# Designing a minibinder for a DUF3224 domain

A surface built from β-strands and loops poses a mixed chemical problem. Its nonpolar side chains invite covering, but any backbone group or charge covered with them gives up water and needs another partner. Here a 90-residue minibinder meets such a surface on a DUF3224 domain-containing protein from the Telluria group.

Target sequence: MLRASGPFEIAIIPAGAPEKEGRTAIARMALDKQYRGELTAAGKGTMLTAVSDTKGSAAYVAIERVSGTLAGRKGSFVLQHAGTMQGGTSRALITIVPDSGTEELSGITGSLALTVVDGKHFYALVYALGH

Starting binder: MLTVKIRIDDDDGDRFYLEFETEPEDLEAAVEAEIADFLVAHKIREAVNFVQAYSPDGKLPAPYVARAVATGIDENGDYAYNINLVRLDV

A model of the two together, with the target as the first chain:
């Protein structure tokens, strides 16, 4: 398995009005990311959130296309995100969508971990390039 | 200091915007307090809030979504809120 890491920046751009019915609000937003370091790429995606009226309970999903350069290889791939919060504790799973790699990234598989330190976002990608 | 920008969508479909600064270690508490104060002042019962925090160089470090719901009225006639503030790890 190969590894790439670095900082990234993210903006959310709300899309439309939230749906508020019952205990859970559902919202839609665009994601706009800039990855820097070993992955130098733009991330563009869509996220849905479900936020409960119970503090610490929520979930979100997203699909994000990442386009640029990974360790000198040009191309793109797609990430799928699934996150949950329960009791204030978060879990997130971010994986490369099967067969989403293009150009020099054809055949890429892997997963991504995120950390936040003092409000700054960092990624750690663990990946393989097919065969 | 972080600069925080919040879009507030209330139950009637009205949108409001607020902005303030805070230290990184105070971010979540400051966001909850500022949302609650705004909602009290505008007599809003429920809102969904989109939160962006920016580092001093203008970079975008932390996005959140929050749901605020009035849980009652205090002795001064002001709404009290339950605020579920969720950091988006995306």
């Amino acid at each position: 398995m190969l590894r790439a890491s670095g900082p990234f920046e993210i903006a959310i751009i709300p899309a439309g009005a939230p749906e508020k019915e019952g205990r859970t609000a559902i919202a839609r937003m665009a994601l706009d990311k800039q990855y820097r370091g070993e992955l130098t790429a733009a991330g563009k995606g869509t996220m849905l959130t479900a936020v409960s009226d119970t503090k610490g309970s929520a979930a979100y999903v997203a699909i994000e296309r990442v386009s640029g350069t990974l360790a000198g290889r040009k191309g793109s791939f797609v990430l799928q995100h699934a996150g949950t919060m329960q009791g204030g504790t978060s879990r997130a799973l971010i994986t490369i969508v099967p067969d989403s790699g293009t150009e020099e990234l054809s055949g890429i598989t892997g997963s991504l971990a995120l950390t936040v330190v003092d409000g700054k976002h960092f990624y750690a990608l663990v990946y393989a390039l097919g065969h | 200091m972080l600069t925080v920008k919040i879009r507030i969508d209330d139950d009637d479909g009205d949108r409001f915007y607020l902005e303030f600064e805070t230290e990184p270690e105070d971010l979540e508490a400051a966001v909850e307090a500022e949302i609650a104060d705004f909602l009290v002042a505008h007599k809003i019962r429920e809102a969904v809030n989109f939160v962006q925090a920016y580092s001093p160089d203008g970079k975008l470090p932390a996005p959140y979504v929050a749901r605020a719901v009035a849980t009652g009225i205090d002795e001064n006639g002001d709404y009290a809120y339950n605020i579920n503030l969720v950091r988006l790890d995306v």

Every complex here is modeled, and every binding outcome is a prediction rather than a measurement. Each variant is compared with the baseline, the best design so far, and its swaps are discarded unless stated otherwise. Residues belong to the binder unless marked as the target's.

## 1. R15->M/Y64->R

R15, on strand 2, hydrogen-bonds to the backbone of target G16, while Y64, on strand 4, grazes target I12. In terms of binding the target, these swaps presumably leave the binder on par with the baseline. M15 finds no steady partner and R64 remains peripheral, so the lost bond appears dispensable.

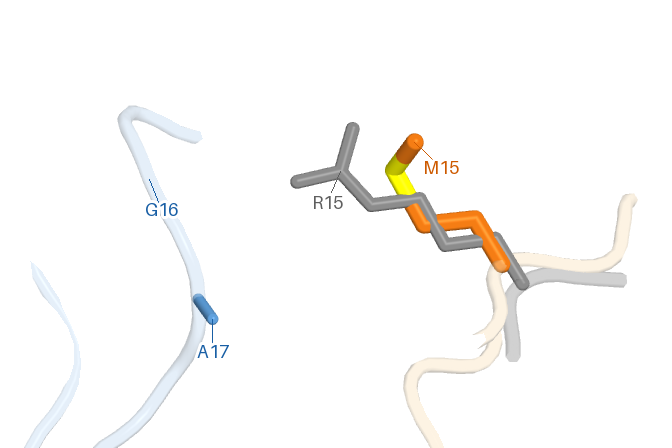
R15->M near target G16 and A17, with the old side chain gray, the new one orange and target residues blue. In every panel, a dashed line is a polar contact in that particular model; only those that persist from model to model count as bonds in the text.

## 2. N84->W/R87->L

On strand 5, N84 lies against target V51, T54 and K55 and hydrogen-bonds to the backbone of target S52, T54, G56 and S57. R87 only brushes target Y60 and V116. The pair leaves the design a much weaker predicted binder, with no reliable bound arrangement. A bulky indole probably cannot replace the small amide's bonding network, although the second swap may contribute.

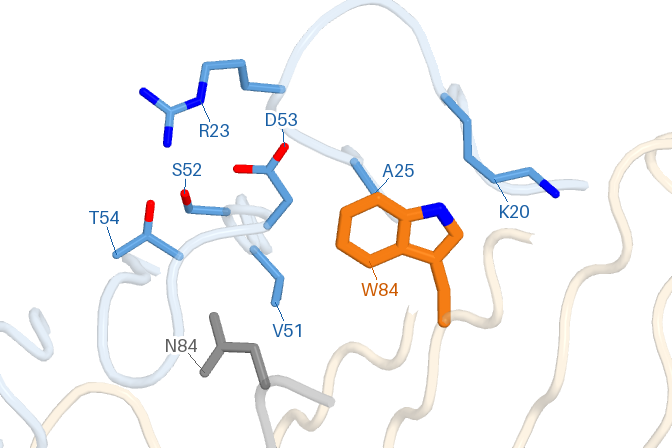
N84->W, laid onto the earlier design's pose, near target V51, S52, D53 and T54.

## 3. I83->D

I83, on strand 5, hydrogen-bonds to target K55 through its backbone. Put simply, aspartate is expected to make this binder stick less tightly. The bond survives, but N84 loses its packing against target T54. Because side chains alternate along a strand, position 83 probably faces the binder's own core, where a charge would be unsettling.

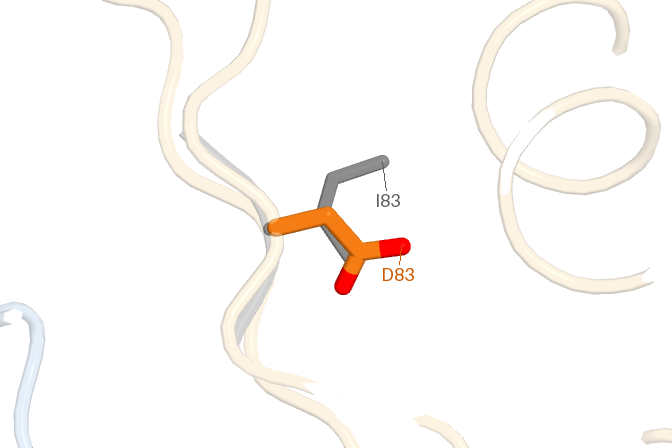
I83->D, with no target residue close enough to draw.

## 4. R67->Y

R67, on strand 4, hydrogen-bonds to the backbone of target G22 and contacts target A25, V51 and D53. Tyrosine presumably makes the binder superior to the baseline, and it is carried forward.

Y67 gives up the hydrogen bond but extends its packing to target K20, T24 and S52, while E46 also settles against target K20. A broad, rigid ring likely covers this patch better than a flexible charged chain, outweighing the bonds also lost at D9 and R15.

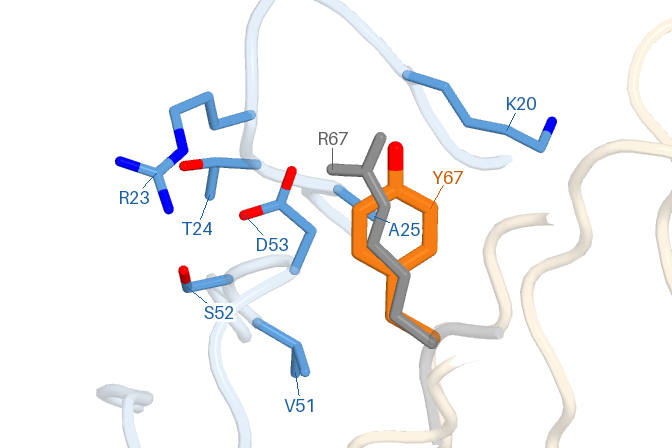
R67->Y among target K20, T24, A25, V51, S52 and D53.

## 5. F16->H

F16, on strand 2, has no lasting contact with the target. The swap leaves an equally good binder in the model. H16 makes none either, which probably explains the tolerance.

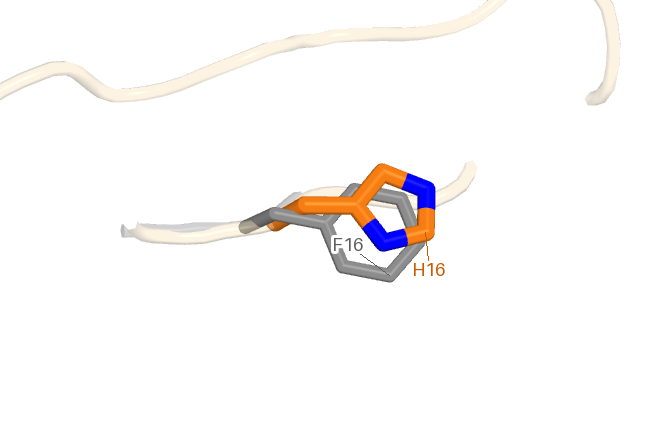
F16->H, with no target residue within drawing range.

## 6. R7->K/N82->Y

R7, on strand 1, rests on target P14 and hydrogen-bonds to the backbone of target G16. N82, on strand 5, bonds to the backbone of target D53. Together, the swaps are predicted to make the binder stick far less tightly.

Both bonds disappear, as does one from Q52 to target I12. Y82 instead lies along target D53, T54 and K55 and bonds to the last one's backbone. New contacts thus need not help: the ring may be too large for this loop, though neither swap is tested alone.

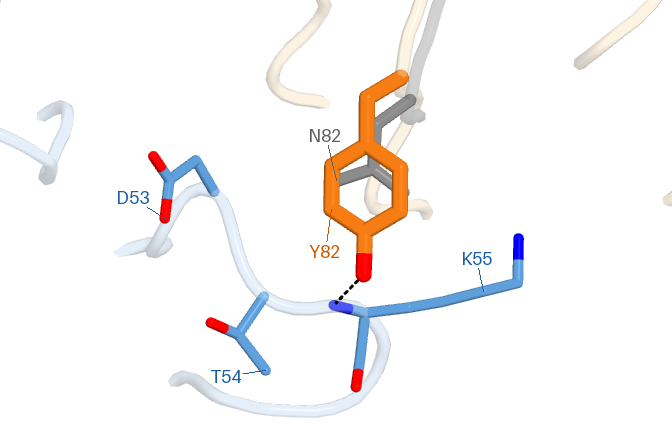
N82->Y beside target D53, T54 and K55.

## 7. A47->E

A47, on strand 3, has no steady partner on the target. Glutamate presumably makes the binder inferior to the baseline. E47 forms a salt bridge with target K20, but R7 and D9 lose contacts with target G16 and P18. An exposed ion pair may not repay the cost of shedding water and disturbing its neighbors.

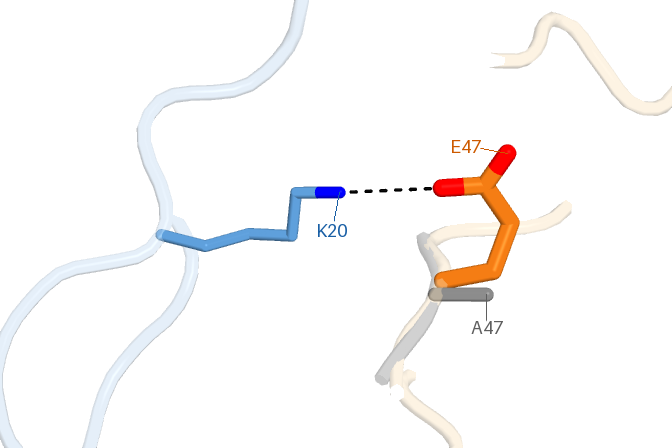
A47->E beside target K20.

## 8. R7->E/E32->H

R7 contacts target P14 and G16, and E32, on helix 1, forms a salt bridge with target K55. The swaps leave predicted binding about as strong as before. E7 keeps only the proline contact, and H32 has no stable partner. Both polar links look optional, which points suspicion in variant 6 toward N82->Y.

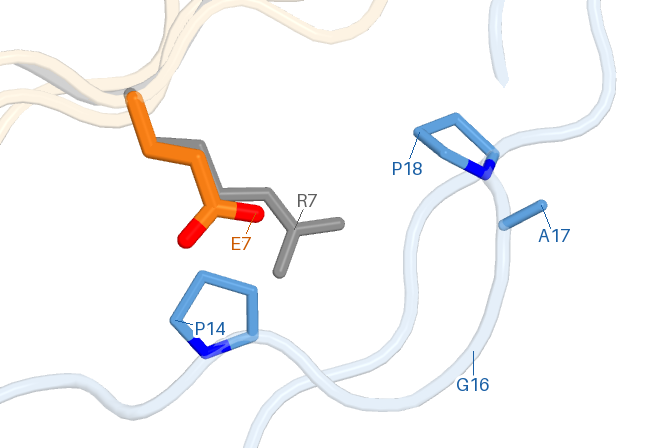
R7->E near target P14, G16, A17 and P18.

## 9. F50->G/V86->I

F50, on strand 3, covers target I12, P14, P18, A27 and M29. V86, on strand 5, sits against target V51, A58 and M85. This binder is expected to stick much less tightly.

G50 scarcely reaches target P14, while I86 trades target V51 for G56. Removing the ring probably empties a hydrophobic hollow, and glycine also favors strands poorly. That is the likelier cause, although the swaps are not separated.

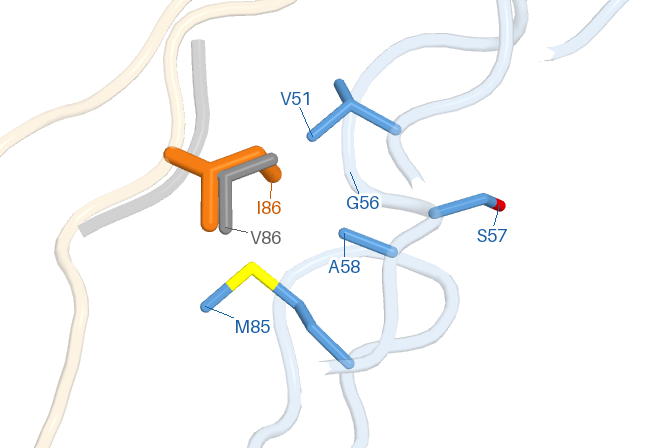
V86->I near target V51, G56, A58 and M85.

## 10. Y67->F

Y67 spans target K20, T24, A25, V51, S52 and D53. Phenylalanine presumably binds on par with the baseline. It covers the same residues, suggesting that the ring does the work and the hydroxyl adds little.

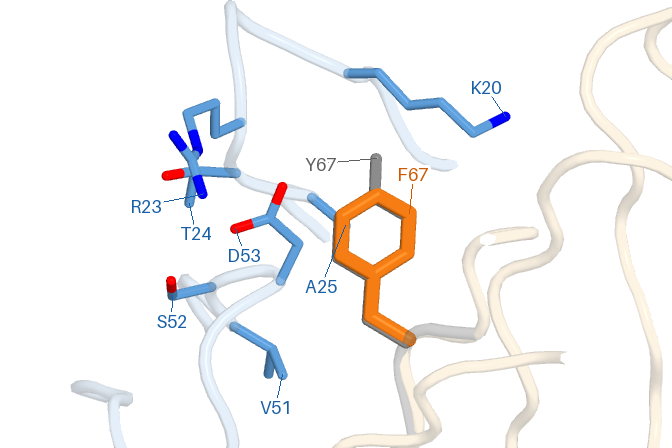
Y67->F among target K20, T24, A25, V51, S52 and D53.

## 11. V86->F/R87->Q

V86 contacts target V51, A58 and M85, and R87 now rests on target V116. The result is an equally good predicted binder. F86 reaches further, to target A59 and Y60, while Q87 lets go. Position 86 seems to have spare room, and the tolerated loss of R87 supports blaming N84->W in variant 2.

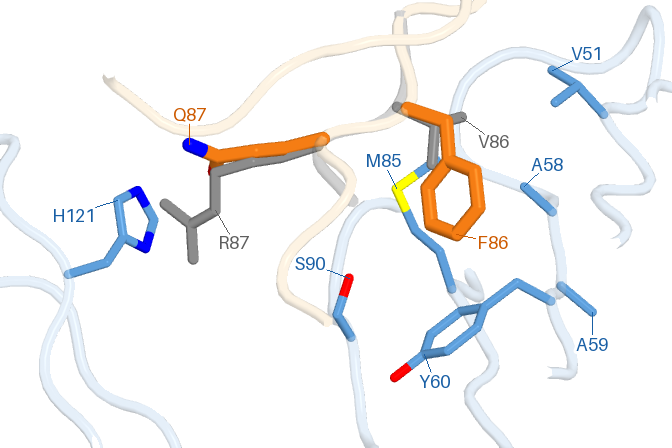
V86->F/R87->Q near target V51, A58, A59, Y60 and M85.

## 12. K59->R/D89->G

Both residues occupy loops: K59 lies against target E9, and the backbone of D89 hydrogen-bonds to target Y60. The modeled binder sticks just as before. R59 leaves that glutamate and grazes target K120. G89 preserves the hydrogen bond, presumably because it needs no side chain.

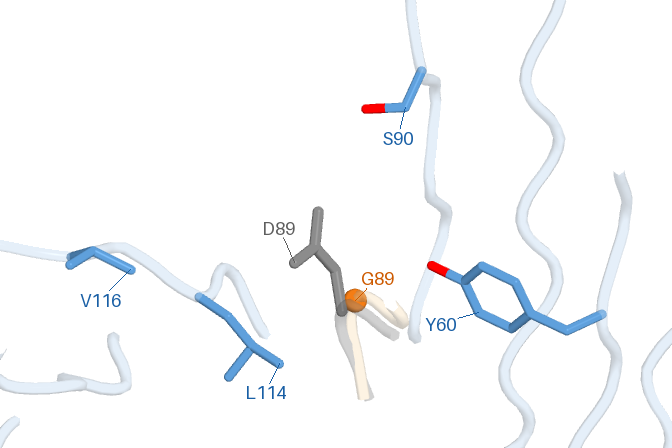
D89->G near target Y60, L114 and V116.

## 13. I83->D

This swap returns on the baseline containing Y67, where I83 only skims target K55. It presumably makes the binder far inferior to the baseline. D83 is just as peripheral, yet V48, Q52 and V86 lose packing on target K20, A11 and V51, respectively. Such scattered losses again suggest a disturbed binder fold.

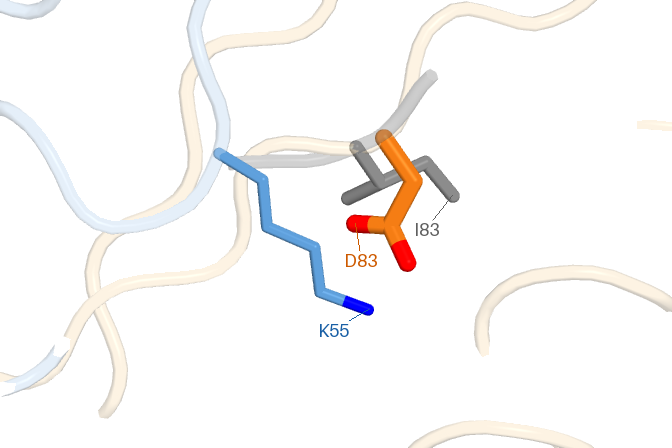
I83->D near target K55.

## 14. F50->Y/N84->I

F50 covers the nonpolar patch around target P14 and M29, while N84 bonds to the backbone along target S52 to S57. The swaps leave a far weaker predicted binder, for which no dependable pose emerges. Isoleucine's side chain cannot form hydrogen bonds, and tyrosine may bury an unpaired hydroxyl. Either could be responsible.

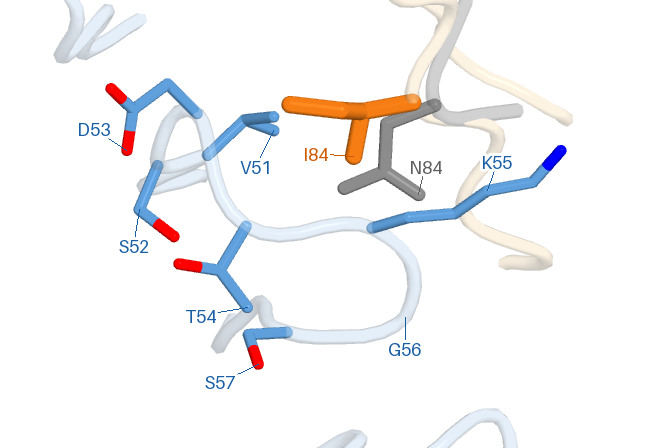
N84->I beside the target segment from V51 to S57.

## 15. Q52->Y/A62->L

Q52, on strand 3, touches target A11 and hydrogen-bonds to the backbone of target I12. A62, on strand 4, packs against target H121 and bonds to it through the backbone. The binder is expected to stick about as tightly as before. Y52 retains the bond, L62 moves to target V116, and P61 takes over bonding to target H121. Gains and losses apparently balance.

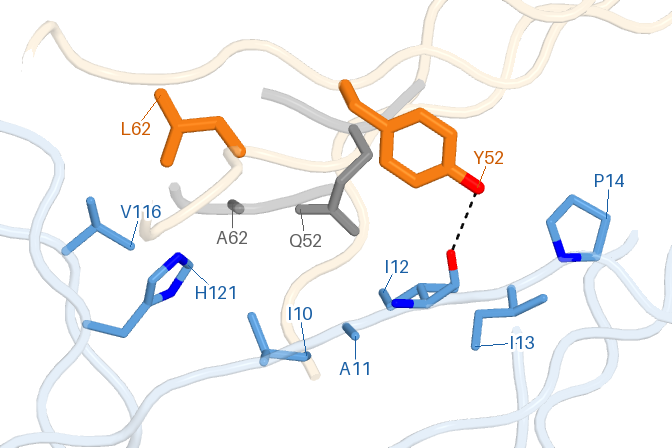
Q52->Y/A62->L near target A11, I12, V116 and H121.

## 16. Q52->N/P63->A

Q52 contacts target A11 and I12, and P63, on strand 4, rests on target I10 and I12. These swaps presumably make the binder superior to the baseline, and both are carried forward.

N52 keeps the bond to the backbone of target I12, while A63 hardly touches that residue. Nearby, L60 gains packing on target I12, V65 reaches target T49, and K59 forms a salt bridge with target E9, although R7 and V90 lose some contacts. Smaller residues may let the surfaces settle together, but neither swap can be credited alone.

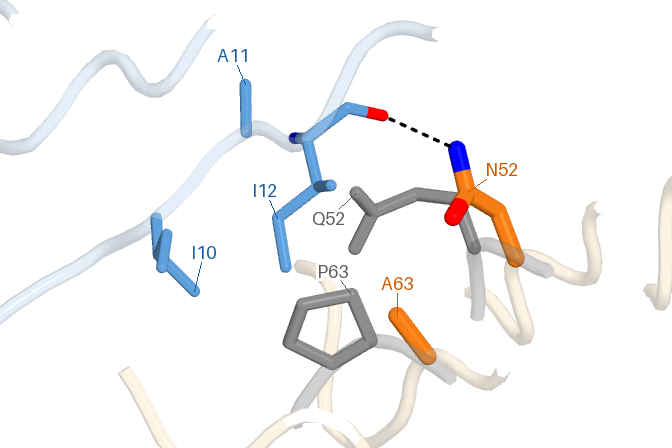
Q52->N/P63->A beside target I10, A11 and I12.

## 17. N52->K/Y67->E

N52 bonds to the backbone of target I12, and Y67 covers the patch around target A25 and V51. The pair leaves a weaker predicted binder. K52 keeps the bond. E67 bonds to the backbone of target A25 but packs only against target D53. Losing the ring and bringing like charges together plausibly explains the decline, though the lysine may share responsibility.

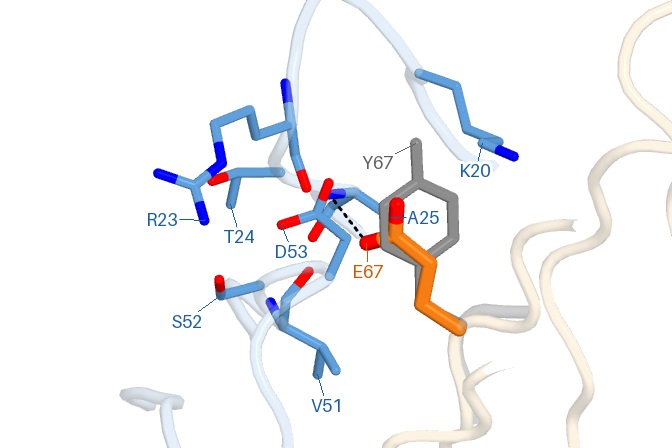
Y67->E near target K20, A25, V51 and D53.

## 18. D10->G/K59->R

The backbone of D10, on strand 1, hydrogen-bonds to target K20, and K59 pairs with target E9. Put simply, the modeled binder sticks just as before. Both interactions persist, as one would expect when glycine keeps the backbone and arginine keeps the charge.

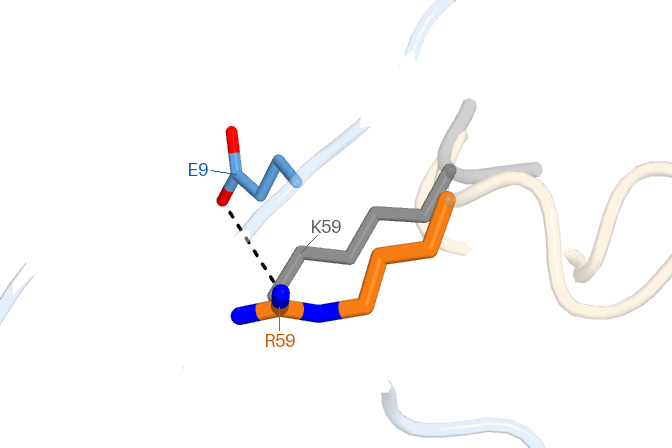
K59->R beside target E9.

## 19. V65->M

V65, on strand 4, contacts target T49 and V51. Methionine presumably leaves the binder on par with the baseline. It also reaches target A25, A27 and M29, but the cost of ordering a flexible chain may cancel the added packing.

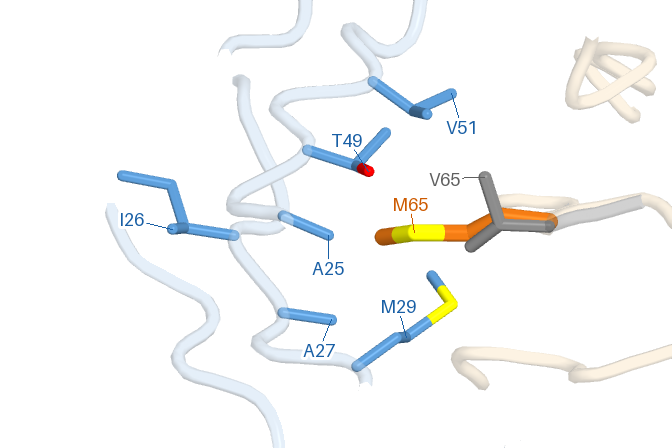
V65->M among target A25, A27, M29, T49 and V51.

## What this target wants from a binder

The best design is variant 16, which carries Q52->N/P63->A/R67->Y. It has a confidently modeled interface and is predicted to bind far better than the starting design.

Final binder: MLTVKIRIDDDDGDRFYLEFETEPEDLEAAVEAEIADFLVAHKIREAVNFVNAYSPDGKLPAAYVAYAVATGIDENGDYAYNINLVRLDV

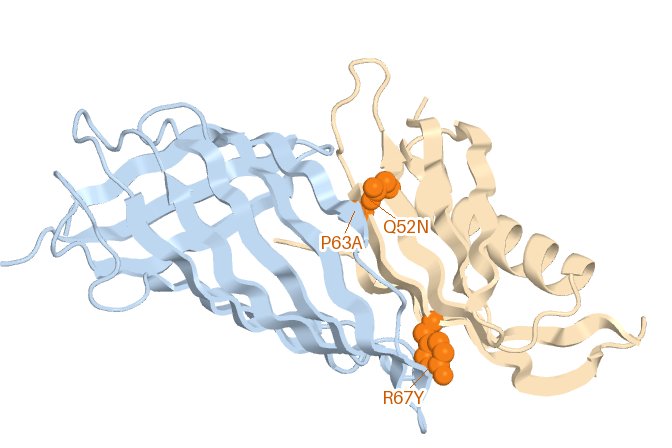
The final complex, with the target pale blue, the binder pale orange and side chains that differ from the start as orange spheres.

The predictions favor an aromatic ring, tyrosine or phenylalanine, at binder position 67 over target A25 and V51. They also favor keeping F50 on the nonpolar patch around target P14 and M29, and the small amides N82 and N84 against the backbone of the target's D53 loop. The evidence for these three residues comes only from paired swaps. Near target I12, N52 and A63 are favored as a pair.

Positions 65 and 86 accept larger hydrophobic side chains without predicted gain, and the side chains at 7, 10, 15, 32 and 89 appear replaceable. The models argue against acidic residues at 47 and 83 and probably 67, against glycine at 50, and against bulky or nonpolar replacements for N82 and N84. Overall, they favor flat rings on the target's nonpolar patches and compact hydrogen-bonding groups at its exposed backbone, supported by an undisturbed binder core.